# Reading a minibinder interface, side chain by side chain

The surface our binder covers is a largely helical stretch near the target's C-terminus, together with a loop from earlier in the chain. It offers hydrophobic side chains interspersed with lysines. The target is a pyridoxamine 5'-phosphate oxidase family protein from Bacillota, possibly just one domain of it, and the binder is a 70-residue miniprotein that meets it with two helices. Every structure and outcome here is predicted, and none rests on a binding measurement.

Target sequence: MEKCFTNITDDLTDFILSQKMFFVGTAPNTEDKVHISPKGYDTLKIINENKILYLDFFGSENDTARHLNQSRKITLMWYSFDSEQCILRAFGNGKVISKGTDDFNRLLKQHFNTYNEKETRQIFEIKIHKLVTTCEVGVPIMKYEKDRDTLHKAAEVMFIKNPAGKLLSKIFDFTNSKKIK

Starting binder: SILEIQILIVKITTVLTVMKINKMMEIIRKTDGGSKSGKEMLENLQMMKERTAIQGVIQADRLEEKLAKQ

We compare each candidate with the reference, the best design so far, beginning with the starting binder. Mutations are always in the binder, and the residues they touch belong to the target.

## 1. Positions 50, 58 and 64

We begin on the second helix, with E to D at position 50, I to V at 58 and E to R at 64. E50 rests against the target's F58 and M158 and hydrogen-bonds to the backbone of G59. The binder's I58 only grazes T150, and E64 brushes T175 and S177.

The calculation disfavors this candidate. D50 keeps its neighbors but loses the hydrogen bond, and R64 brings positive charge near the target's K153. Either could contribute, as could weakened contacts on the first helix.

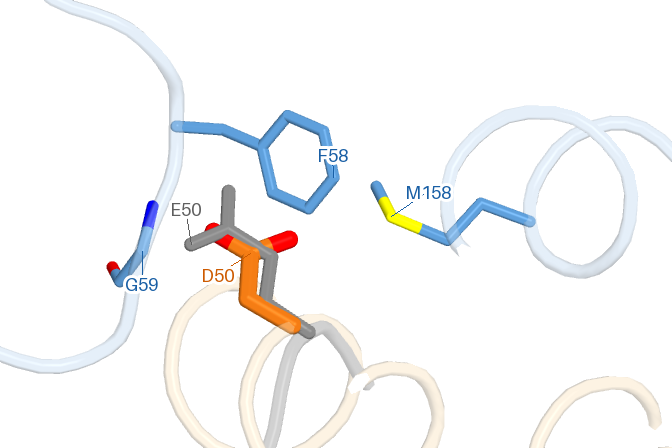
E to D at position 50 beside the target's F58, G59 and M158, with the old side chain gray, the new one orange and target residues blue. In every panel, a dashed line is a polar contact in that particular model; a bond that most other predictions lack is treated as absent in the text.

## 2. Position 19

On the first helix, we try M to W at position 19, where methionine lies against the target's I160 and P163.

The mutation is predicted to be harmless but no gain, so the reference stays. W19 touches P163 and gives up I160, suggesting that the large ring fits without finding extra surface.

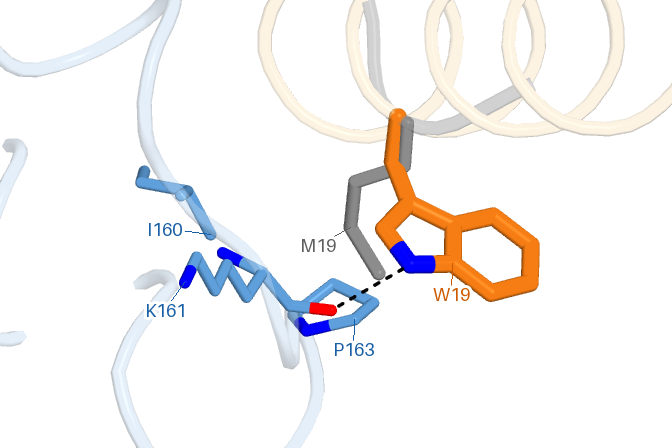
M to W at position 19, with the target's I160, K161 and P163.

## 3. Positions 53 and 64

Here we have A to Q at position 53 and E to H at 64. A53 nestles among the target's A154, V157 and M158, while E64 is peripheral.

This pair is predicted to be severely damaging, and the binder cannot be placed with confidence. Glutamine may crowd a spot suited to a methyl group, though we cannot separate its effect from the histidine's.

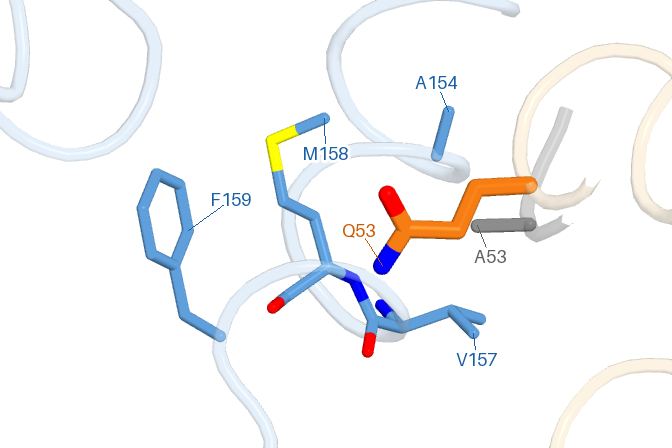
A to Q at position 53, with the target's A154, V157, M158 and F159.

## 4. Positions 15, 50 and 64

This candidate combines V to N at position 15, E to Q at 50 and E to M at 64. V15 touches the target's I160 and L167, E50 bonds to the G59 backbone, and E64 hardly engages.

It scores below the reference. Q50 preserves the glutamate's contacts, M64 makes no lasting ones, and N15 trades L167 for P163. A polar amide on a hydrophobic patch is a plausible cost, though not an isolated one.

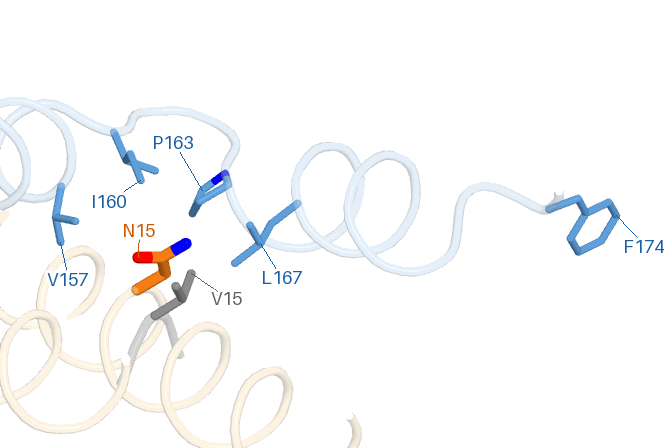
V to N at position 15, with target residues including I160, P163 and L167.

## 5. Positions 4, 15 and 54

Now take E to Q at position 4, V to F at 15 and I to T at 54. E4 has no stable partner, V15 meets the target's I160 and L167, and I54 fits against its F58, G59 and L151.

We expect a weaker binder. Q4 stays unengaged and F15 extends to V157 and K170, but T54 only skims the surface. The smaller, more polar threonine may lose more packing than the phenylalanine adds.

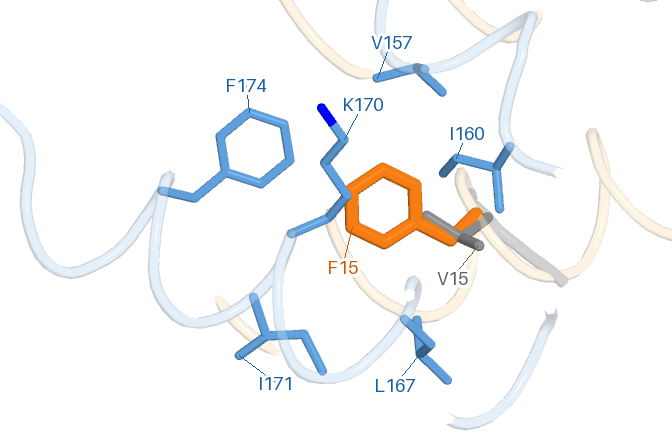
V to F at position 15, with target residues including V157, I160, L167 and K170.

## 6. Position 4

The mutation is E to T at position 4, where glutamate makes no persistent contact with the target.

It is predicted to be tolerated, scoring level with the reference, which we keep. T4 finds no partner either, which probably explains the indifference.

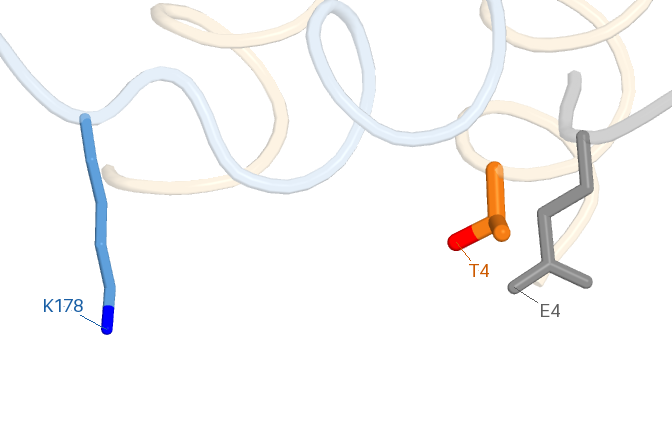
E to T at position 4, with the target's K178.

## 7. Positions 18, 50 and 64

We combine V to I at position 18, E to R at 50 and E to A at 64. V18 leans on the target's V157 and M158, E50 holds the G59 backbone, and E64 sits at the margin.

The combination is predicted to be harmful. The binder shifts, I18 loses M158, R50 lacks the backbone hydrogen bond, and A64 has no steady contact. The first helix also slips off I160, so the cost may be spread across both helices.

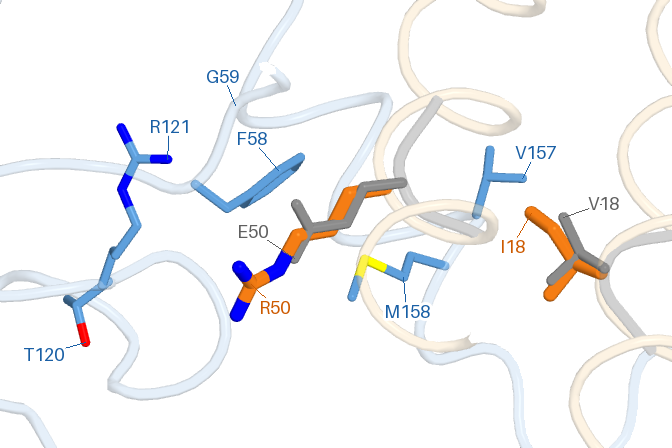
E to R at position 50 and V to I at 18, with target residues including F58, G59, V157 and M158.

## 8. Positions 11 and 19

Consider K to E at position 11 with M to W at 19. K11 lies against the target's F174, and M19 against its I160 and P163.

The calculation favors this candidate, and it becomes the reference. In a shifted pose, E11 forms a salt bridge with K170, and W19 spreads over P163, A164 and L167. The binder's L8 gains K170, and its I12 gains L167 and I171. Since tryptophan alone made no difference, the charge reversal probably matters, either by itself or by helping the ring settle.

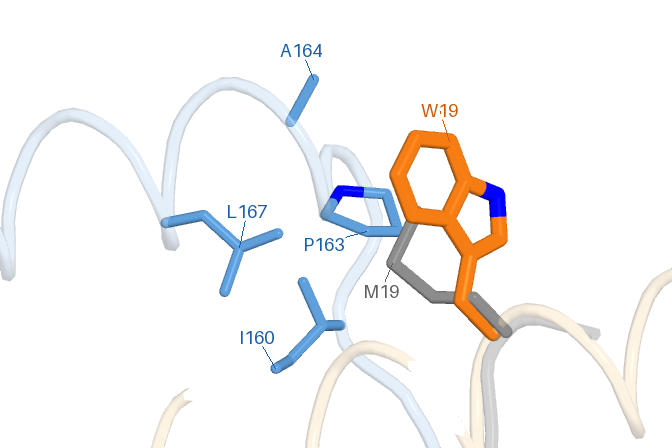
M to W at position 19, with the target's I160, P163, A164 and L167.

## 9. Positions 11 and 53

We try E to F at position 11 and A to I at 53. E11 pairs with the target's K170, and A53 faces its A154, V157 and M158.

The result scores far below the reference, with no reliable placement of the binder. Phenylalanine cannot form the salt bridge, and isoleucine may overfill the alanine's space. Both candidates that enlarge position 53 leave the pose uncertain, which suggests crowding, although each carries another mutation.

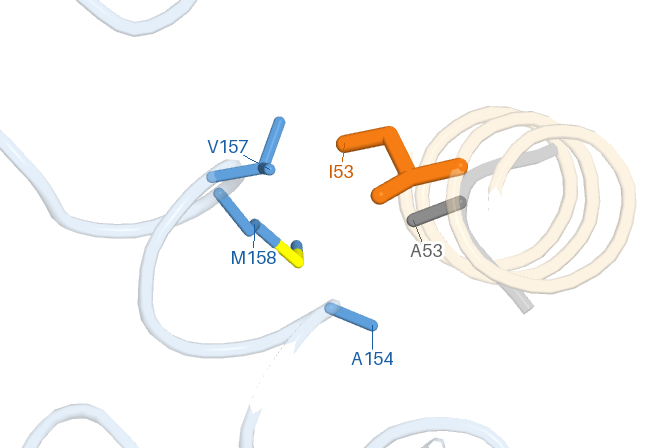
A to I at position 53, with the target's A154, V157 and M158.

## 10. Positions 8, 15 and 19

These mutations all fall on the first helix: L to I at position 8, V to L at 15 and W to P at 19. L8 touches the target's K170 and F174, V15 its I160 and L167, and W19 its P163, A164 and L167.

Together they are predicted to be damaging. L15 adds K166 and K170, but I8 keeps only F174 and P19 only P163. Proline also lacks the backbone NH that a helix uses for hydrogen bonding, making it a likely contributor.

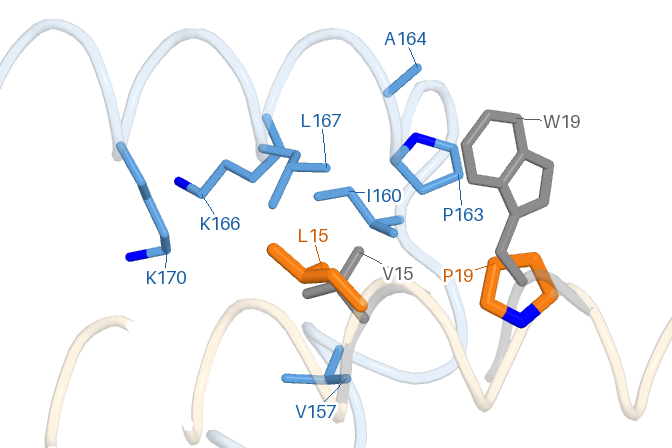
V to L at position 15 and W to P at 19, with target residues including I160, P163, A164 and L167.

## 11. Position 49

Back on the second helix, we make K to F at position 49, where lysine lies along the target's M158.

This candidate is expected to be a stronger binder and takes over as the reference. F49 has the same partner, and the binder's A53 loses V157, so added contacts do not explain the gain. An aromatic ring may simply cover methionine better than a flexible, charged chain does.

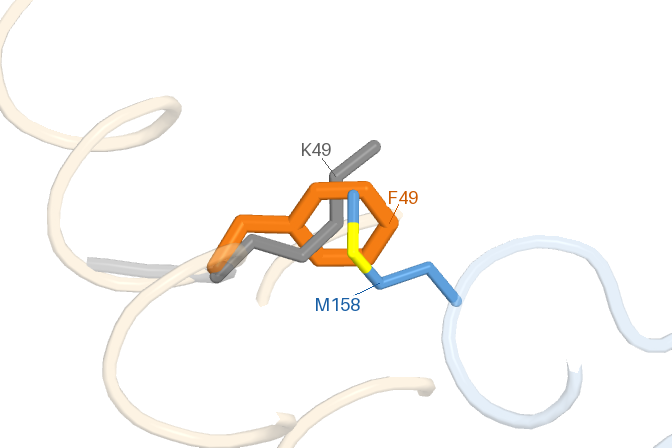
K to F at position 49, with the target's M158.

## 12. Positions 15, 37 and 49

Here the mutations are V to I at position 15, S to K at 37 and F to W at 49. V15 contacts the target's I160 and L167, S37 has no regular partner, and F49 covers M158.

The set is predicted to be advantageous, and we carry all three forward. I15 adds K170 and W49 adds F159, while K37 remains unengaged. The target's M158 gains the binder's V18 and loses its E50. Broader hydrophobic coverage is a reasonable explanation, but no single mutation can claim the credit.

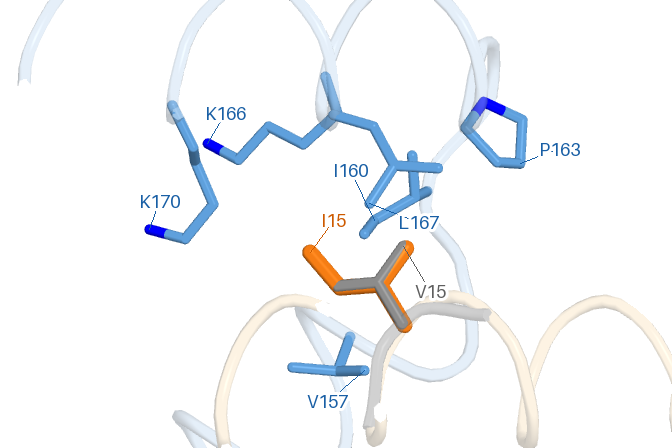
V to I at position 15, with target residues including I160, L167 and K170.

## 13. Position 11

We make E to L at position 11, where glutamate both lies against the target's K170 and pairs with its charge.

The mutation is disfavored by the calculation. L11 still touches K170, but the salt bridge is gone. This suggests that the negative charge contributes something packing alone cannot supply.

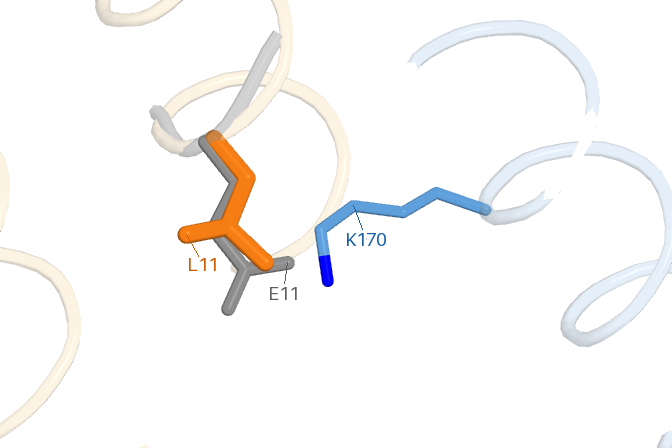
E to L at position 11, with the target's K170.

## 14. Position 18

Take V to A at position 18, where valine rests on the target's V157 and M158.

The candidate scores about even with the reference, so valine stays. A18 scarcely reaches V157, but the binder's A53 regains that residue and E50 settles against G59. These adjustments may offset the lost packing.

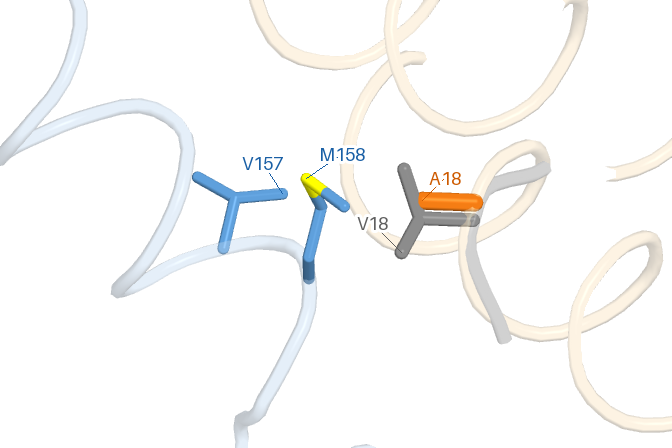
V to A at position 18, with the target's V157 and M158.

## 15. Position 50

We try E to D at position 50 on its own. The glutamate touches the target's F58 and hydrogen-bonds to the G59 backbone.

The mutation is predicted to be very harmful. D50 keeps both interactions, yet the binder's V18 and A53 lose M158, and W49 exchanges F159 for V157. Perhaps the shorter side chain reaches the loop only by pulling the binder out of its preferred seat.

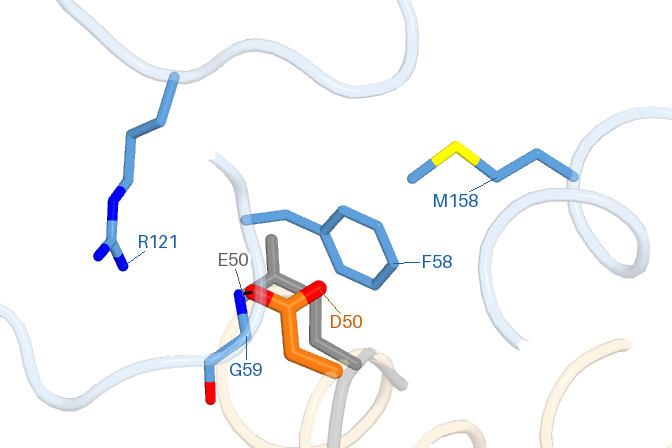
E to D at position 50, with the target's F58, G59, R121 and M158.

## What this target wants from a binder

The best design is candidate 12, which scores far above the starting binder and has a confidently predicted interface. It differs from the start by carrying E11, I15, W19, K37 and W49.

Final binder: SILEIQILIVEITTILTVWKINKMMEIIRKTDGGSKKGKEMLENLQMMWERTAIQGVIQADRLEEKLAKQ

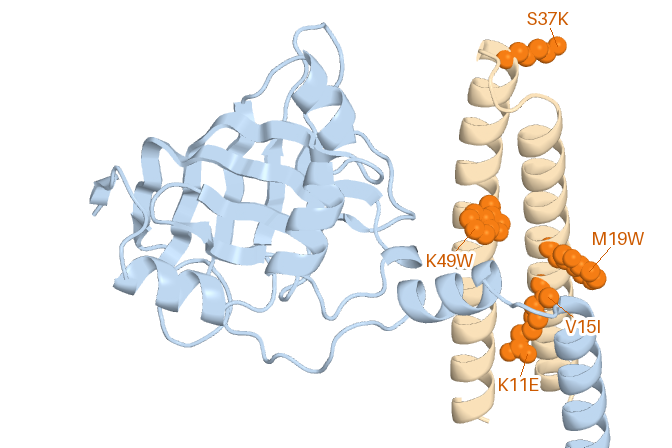
The whole final complex, with the target pale blue, the binder pale orange and the side chains that differ from the start as orange spheres.

On the binder's first helix, the predictions favor a negative charge at position 11, facing the target's K170. Around it, L8, I12, I15, L16 and W19 form a hydrophobic face over the target's stretch from I160 to F174. Isoleucine at 15 and tryptophan at 19 are favored only in combination with other mutations. Position 18 accepts alanine, and position 4 tolerates threonine in the starting design, although E4 pairs with the target's K178 in the final model.

On the second helix, the predictions favor an aromatic residue at 49 over the target's M158, and glutamate at 50 reaching its G59 backbone. With less direct evidence, they favor a small residue at 53 and a sizeable hydrophobic one at 54. The binder's V57 and its D61, which pairs with the target's K153, complete this face but remain untested.

The clearest things to avoid, according to the calculation, are shortening E50 to aspartate and removing the charge at 11. Candidates with bulk at 53, polar residues at 15 or 54, or proline at 19 also score lower, though other mutations accompany each.